Interviewer: Let's put both sequences down first. The target is a bacterial thioesterase domain-containing protein: MNLLEHLDIQIKQTSPEQVELSLIVREIHKQPFGIMHGGMNGVLIETACSLGANQNVAQNEYCVGVDLQVNHLQAVSTGELNIIATPDKIGRTLQVWQATVYQINKKIAVGRCTLMTQKAQTKD
Interviewer: The binder is a 66-residue minibinder, and it starts as: MTYKEFLKERFPHIDDDRIEEHIEILEEVKKKYGEGAVEMIQKRLLEEPDKGFFRVVREVLEELNQ

This is the structural model for those sequences.
Amino acid sequence: MNLLEHLDIQIKQTSPEQVELSLIVREIHKQPFGIMHGGMNGVLIETACSLGANQNVAQNEYCVGVDLQVNHLQAVSTGELNIIATPDKIGRTLQVWQATVYQINKKIAVGRCTLMTQKAQTKD
Amino acid sequence: MTYKEFLKERFPHIDDDRIEEHIEILEEVKKKYGEGAVEMIQKRLLEEPDKGFFRVVREVLEELNQ
Repeated sequence: MNLLEHLDIQIKQTSPEQVELSLIVREIHKQPFGIMHGGMNGVLIETACSLGANQNVAQNEYCVGVDLQVNHLQAVSTGELNIIATPDKIGRTLQVWQATVYQINKKIAVGRCTLMTQKAQTKD
Repeated sequence: MTYKEFLKERFPHIDDDRIEEHIEILEEVKKKYGEGAVEMIQKRLLEEPDKGFFRVVREVLEELNQ
């Protein structure tokens, strides 16, 4: 079971110019005092940005994250989150994406991810 | 519309170095399969906004080789 499956992260849309995820906050996402662990915002933001970045590379390429910045704006304990990622720059070497975690109309977190294009190794 | 103008309109955040690579691919498609194949790629890119350039090129070329 990969991390997205374990954390029950839903991919709603992937495209070269936008990614949408959703998450229903459950006990597995919470830190010991009952609010969602702030690290979940990091997972959501990097996941959304990486999915988008990988829509913009050749078949023999993939993107890896090299920088992730997150500002945590609101605490969350329950309910559904929606994450929207959009690109700022799609280059051959670097891509820069930003994402926002929403609950309804409130921004829960905002972040930015820089990703670097890697070449896939050719198998023998 | 030039290939560059089309690509910039479809992919507004794409950098010039990636754009040049896309243009080279379209020119190779034109040379090998003709302008009609490029027109299929361009049409497909507009009709399927959830698919990126490389995926659309691959799928169109696979259809043409069947």

Interviewer: Where on the target does it sit?

Designer: On a patch built from several pieces of the target: strand residues Thr14, Ser15 and Pro87 to Ile90, helix residues Gln55 and Asn56, and loop residues Pro16, Glu17, Val57 to Gln59, Gly91 and Arg92. The binder reaches it with the loop around His13 and Asp15, the helix carrying Arg18 and Glu21, and a far end that includes Asp50 and Phe54. Everything I say about structure or binding is read from computed models; nobody has measured any of it.

Interviewer: Start with Glu21Met on the binder's second helix. Is it an upgrade over the parent sequence for binding?

Designer: Glu21 forms a salt bridge with the target's Arg92, though it also sits near the like-charged Glu61. No, it's a large predicted downgrade, and the parent sequence stays. The model gives no trustworthy placement for Met21, so there are no new contacts to read. Probably the uncharged side chain leaves Arg92 without a partner.

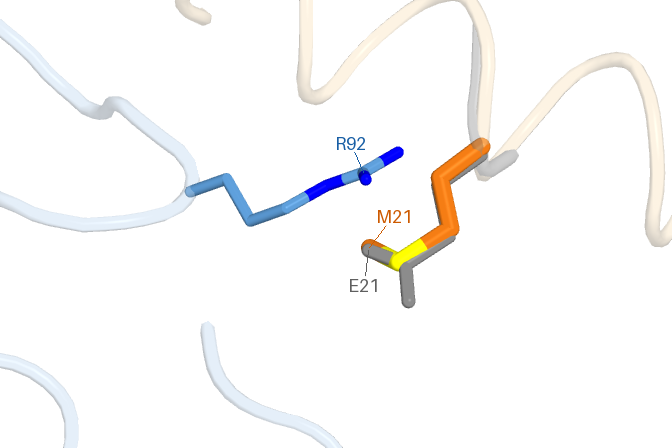
Close-up of Glu21Met laid onto the earlier design's pose, with the old side chain gray, the new one orange and the target's Arg92 blue. In every panel, a dashed line is a polar contact in that particular model; the discussion ignores those that don't recur across predictions.

Interviewer: Next is Gly52Gln, in a binder loop. Where does that candidate stand relative to the parent sequence?

Designer: Gly52 only grazes the target's Pro16 and Gln55. The candidate is predicted to fall far behind, so glycine stays. Again the modelled pose is unreliable. My inference is that a long side chain is hard to fit where there was none.

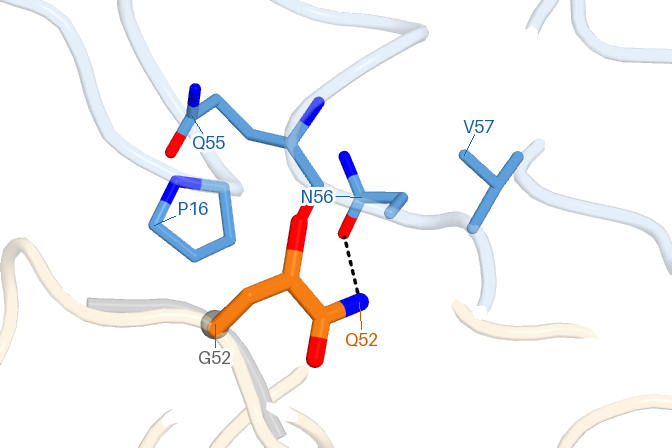
Close-up of Gly52Gln near the target's Pro16, Gln55, Asn56 and Val57.

Interviewer: Beside it is Lys51Val. My colleague thinks its predicted binding is poorer than the parent sequence's. Is that true?

Designer: Lys51 has just a glancing contact with the target's Pro16. Yes, your colleague's view matches the prediction: it is plainly weaker, and lysine stays. Val51 grazes Pro16 in the same way, so the contacts don't explain the loss.

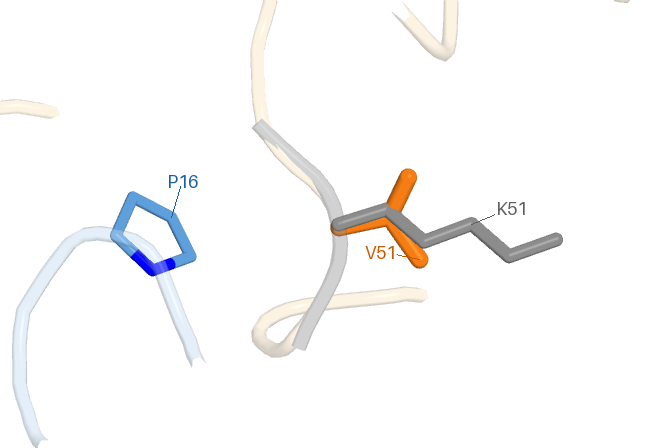
Close-up of Lys51Val near the target's Pro16.

Interviewer: Back to position 21, this time with Glu21Lys. Would you expect it to help the binder engage the target?

Designer: The residue being replaced is the one paired with the target's Arg92. No, it should hinder engagement badly, by prediction, and Glu21 stays. The new side chain has no dependable modelled position. A likely reason is that lysine puts a positive charge where Arg92 already supplies one.

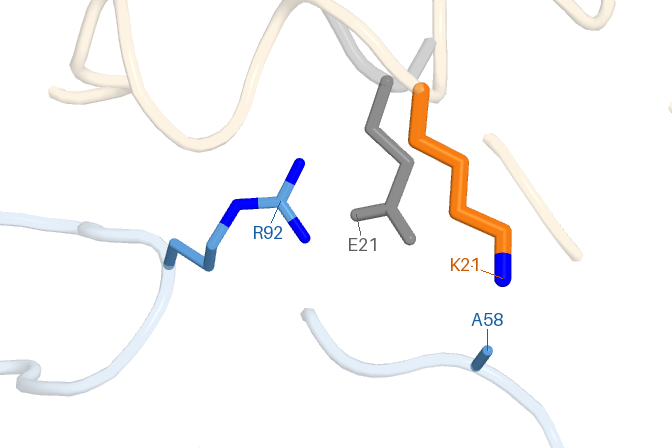
Close-up of Glu21Lys near the target's Ala58 and Arg92.

Interviewer: Now a double candidate, Arg10Val + Phe54Ile. Is it an improvement over the parent sequence?

Designer: Arg10 grazes the target's Pro16, while Phe54 packs against Asn56, Val57 and Ala58. No, it's a large step backward in the predictions, and neither swap is kept. The pose is too uncertain to show new contacts. Losing the aromatic ring may matter, but the two swaps can't be separated here.

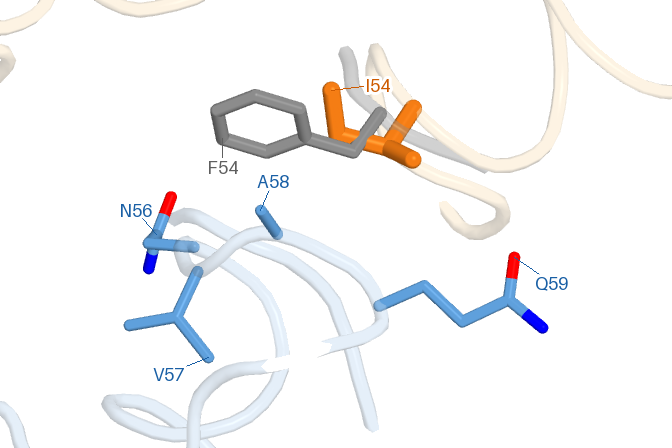
Close-up of Phe54Ile near the target's Asn56, Val57, Ala58 and Gln59.

Interviewer: Turn to the loop before the second helix, with Ile14Tyr. Is that an upgrade?

Designer: Ile14 merely brushes the target's Ile90. Yes, it's a predicted upgrade, and Tyr14 joins the parent sequence. It hydrogen-bonds to Asn56 and packs on both Asn56 and Ile90. Nearby, Arg10 gains a salt bridge with the target's Glu17, while Phe11, Pro12 and His13 give up some contacts. Tyrosine probably suits this spot because it offers both a ring and a polar group.

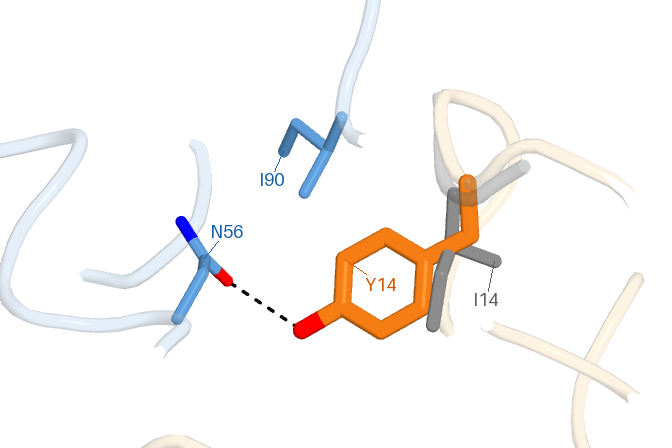
Close-up of Ile14Tyr near the target's Asn56 and Ile90.

Interviewer: With Tyr14 in place, take Phe11Val. Where does it stand relative to the parent sequence?

Designer: Phe11 lightly touches the target's Pro16 and Glu17. The candidate is predicted to be far behind, so phenylalanine stays. Val11 reaches only Glu17, the Arg10 salt bridge disappears and Tyr14 no longer packs on Asn56, although His13 gains a hydrogen bond to Glu17. The smaller side chain may support this loop less well.

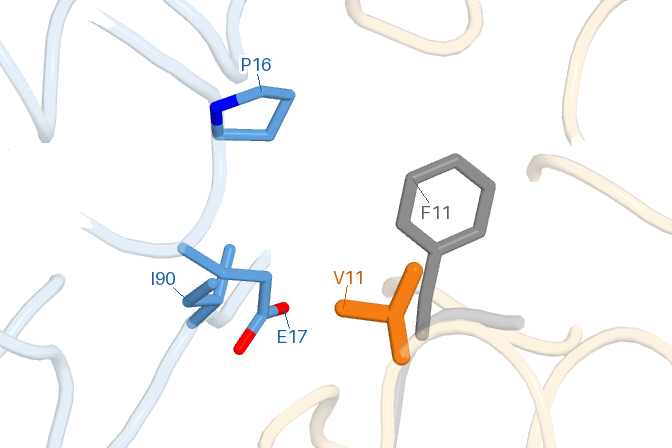
Close-up of Phe11Val near the target's Pro16, Glu17 and Ile90.

Interviewer: At the far end there's Arg58Phe. My colleague expects poorer binding than the parent sequence. Is that right?

Designer: Arg58 hydrogen-bonds to the target's Gln59. Yes, the prediction agrees: binding is plainly weaker, and arginine stays. Phe58 packs on Gln59 but makes no hydrogen bond, which is a plausible cost beside a polar residue.

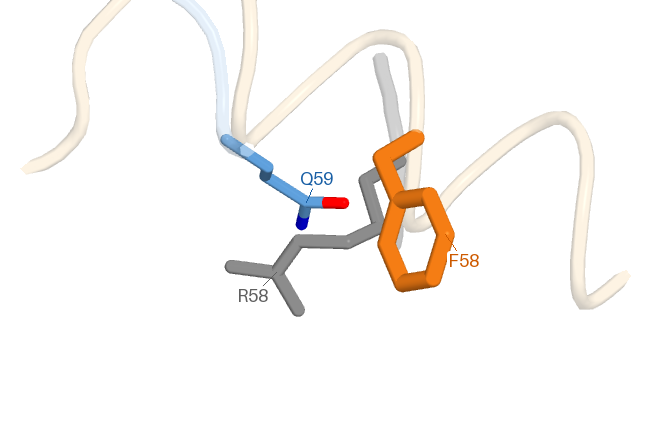
Close-up of Arg58Phe near the target's Gln59.

Interviewer: Another pair: Asp16Glu + Pro49Arg. Would you expect it to help the binder engage the target?

Designer: Asp16 has no steady contact with the target, and Pro49 skims Ser15, Pro16 and Glu17. Yes, it should help, according to the prediction, and both swaps are carried forward. Arg49 forms a salt bridge with Glu17, while Asp50 loses its contacts with Gln13 and Ser15. Opposite charges offer a likely reason, but Glu16, still away from the target, isn't tested alone.

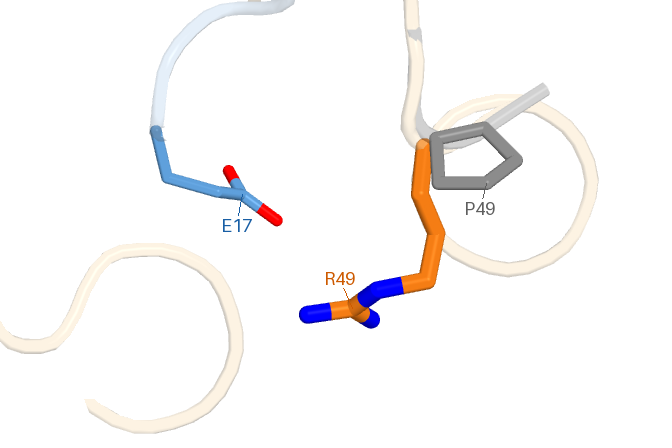
Close-up of Pro49Arg near the target's Glu17.

Interviewer: Then Arg49Tyr, on that new parent sequence. Is it an improvement?

Designer: Arg49 holds the salt bridge with the target's Glu17. No, it's a clear step backward in the predictions, so arginine stays. Tyr49 only skims Ser15, Pro16 and Glu17. An uncharged ring can't replace the charge pairing, which probably matters here.

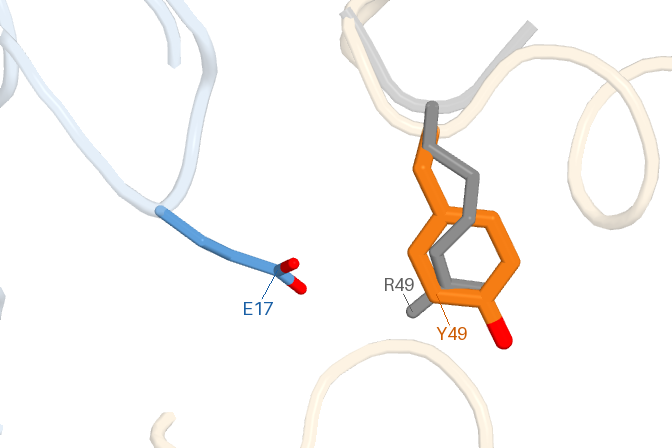
Close-up of Arg49Tyr near the target's Glu17.

Interviewer: And Arg49Met, at the same position. Upgrade or not?

Designer: The same salt bridge to Glu17 is at stake. No, it's a predicted downgrade, and Arg49 remains. Met49 makes the same light contacts as tyrosine did, with no charge to offer Glu17, so the same inference holds.

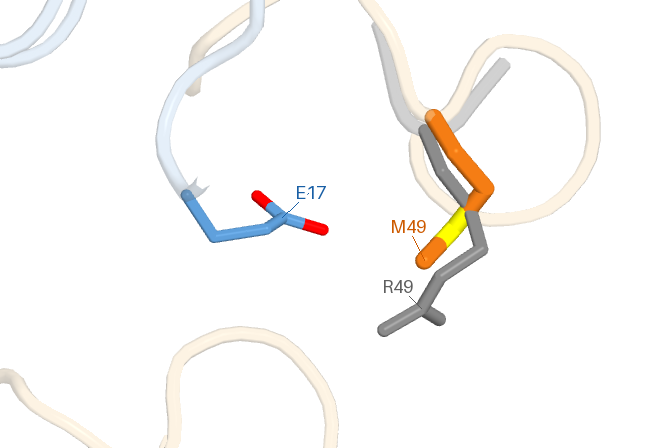
Close-up of Arg49Met near the target's Glu17.

Interviewer: Asp15Trp is a big change in size. Where does it stand relative to the parent sequence?

Designer: Asp15 has a salt bridge with the target's Lys89, packs on Lys89, Ile90 and Gly91, and makes a backbone-to-backbone hydrogen bond with Ile90. The candidate is predicted to sit behind, so aspartate stays. Trp15 keeps that backbone bond and the packing, and adds Leu94, but loses the salt bridge. Tyr14 also loses Asn56, perhaps because the bulky neighbor disturbs it.

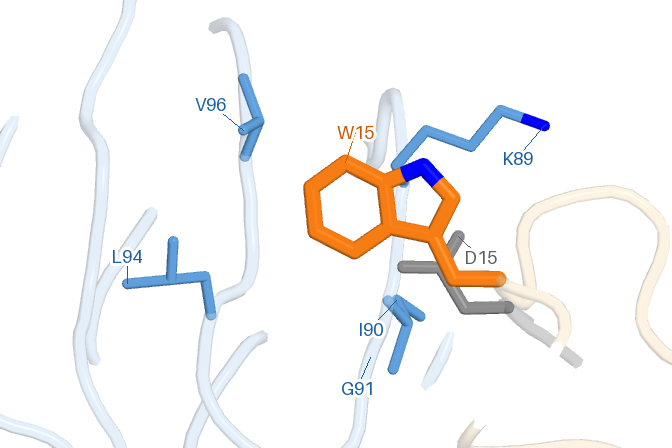
Close-up of Asp15Trp near the target's Lys89, Ile90, Gly91, Leu94 and Val96.

Interviewer: Next, Asp50Ser. My colleague expects it to come out with poorer predicted binding than the parent sequence. Do you agree?

Designer: Asp50 lightly touches the target's Thr14, Ser15, Pro16 and Gln55. No, predicted binding is comparable, and the parent sequence is left as it is. Ser50 makes the same light contacts, so the acid's charge seems to matter little here.

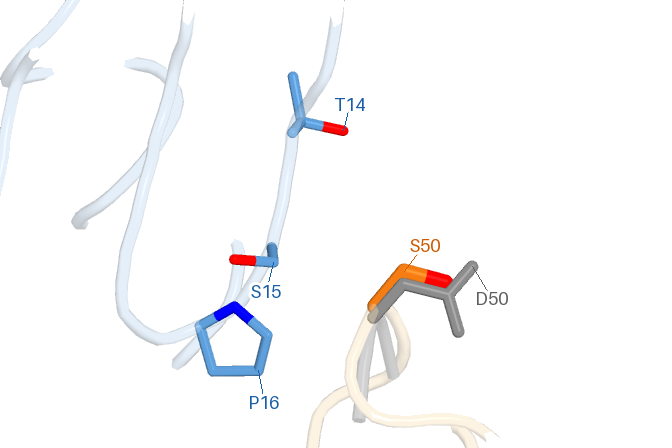
Close-up of Asp50Ser near the target's Thr14, Ser15 and Pro16.

Interviewer: Now His13Gly + Glu21Asp together. Would you expect that to help?

Designer: His13 hydrogen-bonds to the backbone of the target's Pro87, packs on Pro87 and Ile90, and shares a backbone-to-backbone bond with Ile90. Glu21 packs on and pairs with Arg92. No, the pair should hinder engagement severely, by prediction, and neither is kept. Gly13 retains only the backbone bond, while Asp21 keeps the salt bridge but not the packing. The missing histidine side chain is a plausible cause, though the pair leaves that unproven.

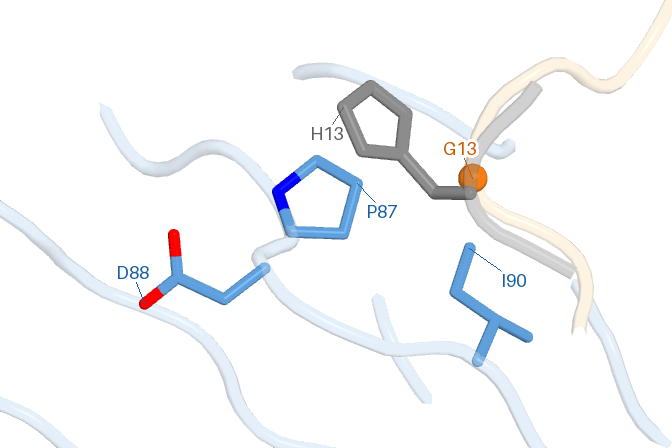
Close-up of His13Gly near the target's Pro87, Asp88 and Ile90.

Interviewer: On the second helix, Arg18Tyr. Is it an improvement over the parent sequence?

Designer: Arg18 hydrogen-bonds to the backbone of the target's Gly91 and packs on Gly91 and Arg92. Yes, it's a predicted improvement, and Tyr18 is carried forward. It hydrogen-bonds to the backbone of Asn56 and packs on Ile90, Gly91 and Arg92. Asp15 loses its salt bridge with Lys89, yet the candidate still comes out ahead. The likely gain is a ring against Ile90 in place of a positive charge beside Arg92.

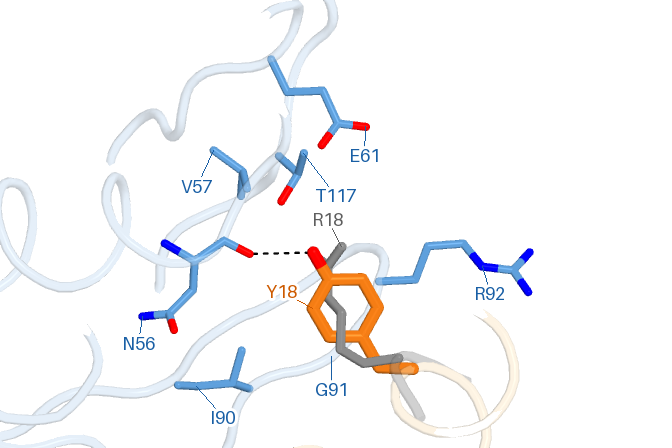
Close-up of Arg18Tyr near the target's Asn56, Val57, Glu61, Ile90, Gly91, Arg92 and Thr117.

Interviewer: Then Phe11Asp + Lys51His. Is that an upgrade?

Designer: Both old residues just graze the target's Pro16. No, it's a large predicted downgrade, and both are dropped. Asp11 lies near the like-charged Glu17, and the salt bridges from Arg10 and Arg49 to Glu17 vanish. Gains at His13 and Asp15 don't make up for it. Repulsion at Glu17 is a fair inference, but His51 may contribute.

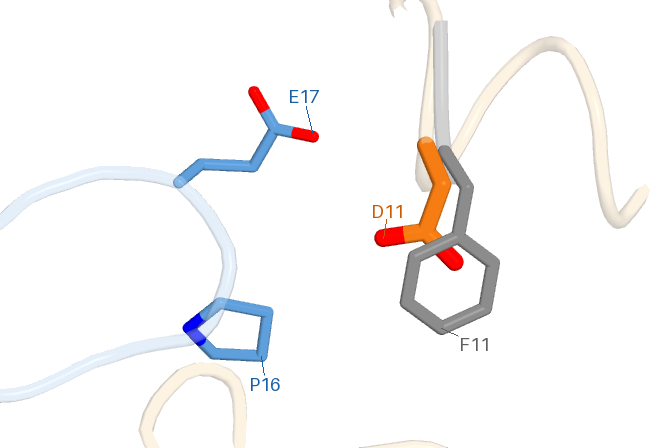
Close-up of Phe11Asp near the target's Pro16 and Glu17.

Interviewer: What about Lys32Glu? Where does it stand relative to the parent sequence?

Designer: Lys32 has no steady contact with the target. The candidate is predicted to be level, and lysine stays. Glu32 doesn't reach the target either, which fits the small effect, even with the charge reversed.

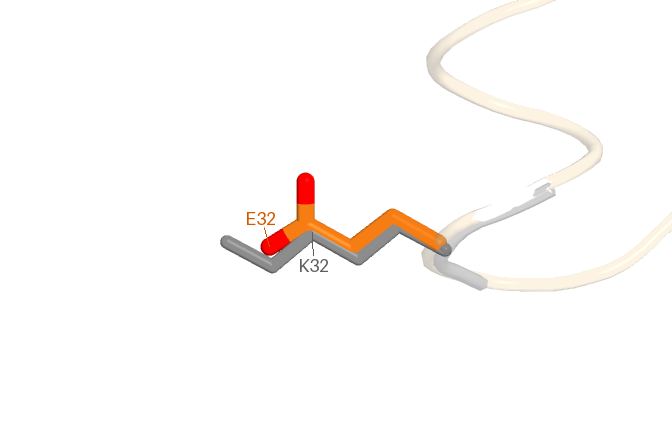
Close-up of Lys32Glu, with no target residue close enough to be drawn.

Interviewer: And Gln42Val + Asp50Gly? My colleague again predicts poorer binding than the parent sequence.

Designer: Gln42 doesn't touch the target steadily, and Asp50 makes only its light contacts with Thr14, Ser15, Pro16 and Gln55. No, predicted binding is comparable, and neither swap is adopted. Val42 stays clear of the target and Gly50 keeps the same light touches, so little changes at the interface.

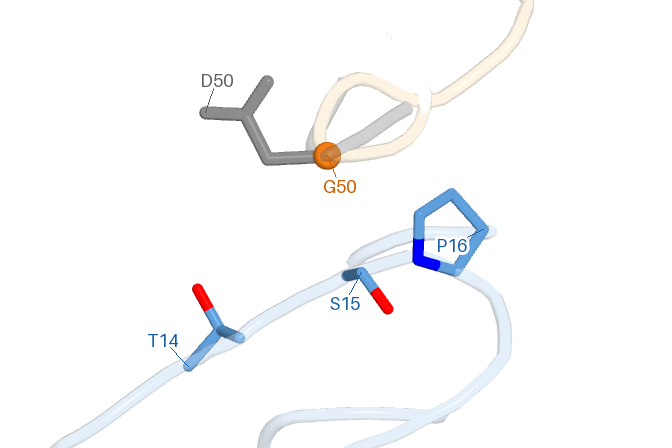
Close-up of Asp50Gly near the target's Thr14, Ser15 and Pro16.

Interviewer: So which sequence ends up best?

Designer: The one carrying Ile14Tyr, Asp16Glu, Arg18Tyr and Pro49Arg. It is predicted to bind far better than the starting design, with a confident modelled interface: MTYKEFLKERFPHYDEDYIEEHIEILEEVKKKYGEGAVEMIQKRLLEERDKGFFRVVREVLEELNQ

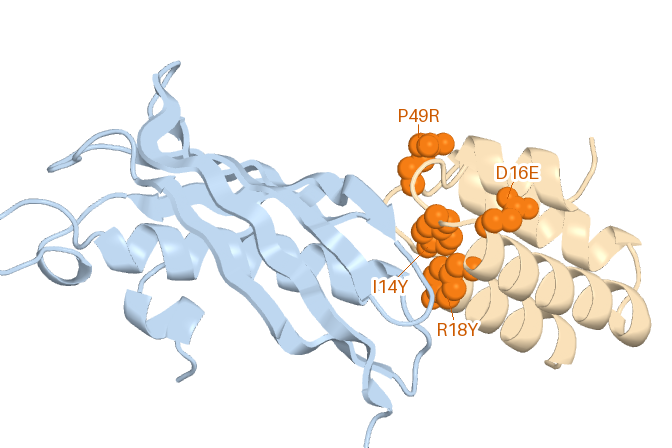
The whole final complex, with the target pale blue, the binder pale orange and the side chains that differ from the start shown as orange spheres.

Interviewer: What does this target want from a binder?

Designer: The predictions favor tyrosine at positions 14 and 18, where rings cover Ile90 and polar groups meet Asn56. They favor an acid at 21 to face Arg92: methionine and lysine both fare far worse, while aspartate is tried only alongside His13Gly. Near Glu17 they favor positive charge. Arg49 beats tyrosine and methionine there, though its gain over proline arrives with Asp16Glu.

Interviewer: And the rest?

Designer: The predictions favor keeping phenylalanine at 11, since valine alone costs a lot, and arginine at 58 for Gln59. Aspartate at 15 beats tryptophan, but its salt bridge with Lys89 looks dispensable. His13, Arg10 and Phe54 seem worth keeping, though they are tested only in pairs. Gly52 is best left small, and Lys51 is best left alone for reasons the contacts don't show. Position 50 tolerates change, as does 32, away from the interface. Above all, avoid losing the acid that faces Arg92 or trading a charge or hydrogen bond for plain bulk, and be wary of placing an acid beside Glu17, though that was tried only in a pair.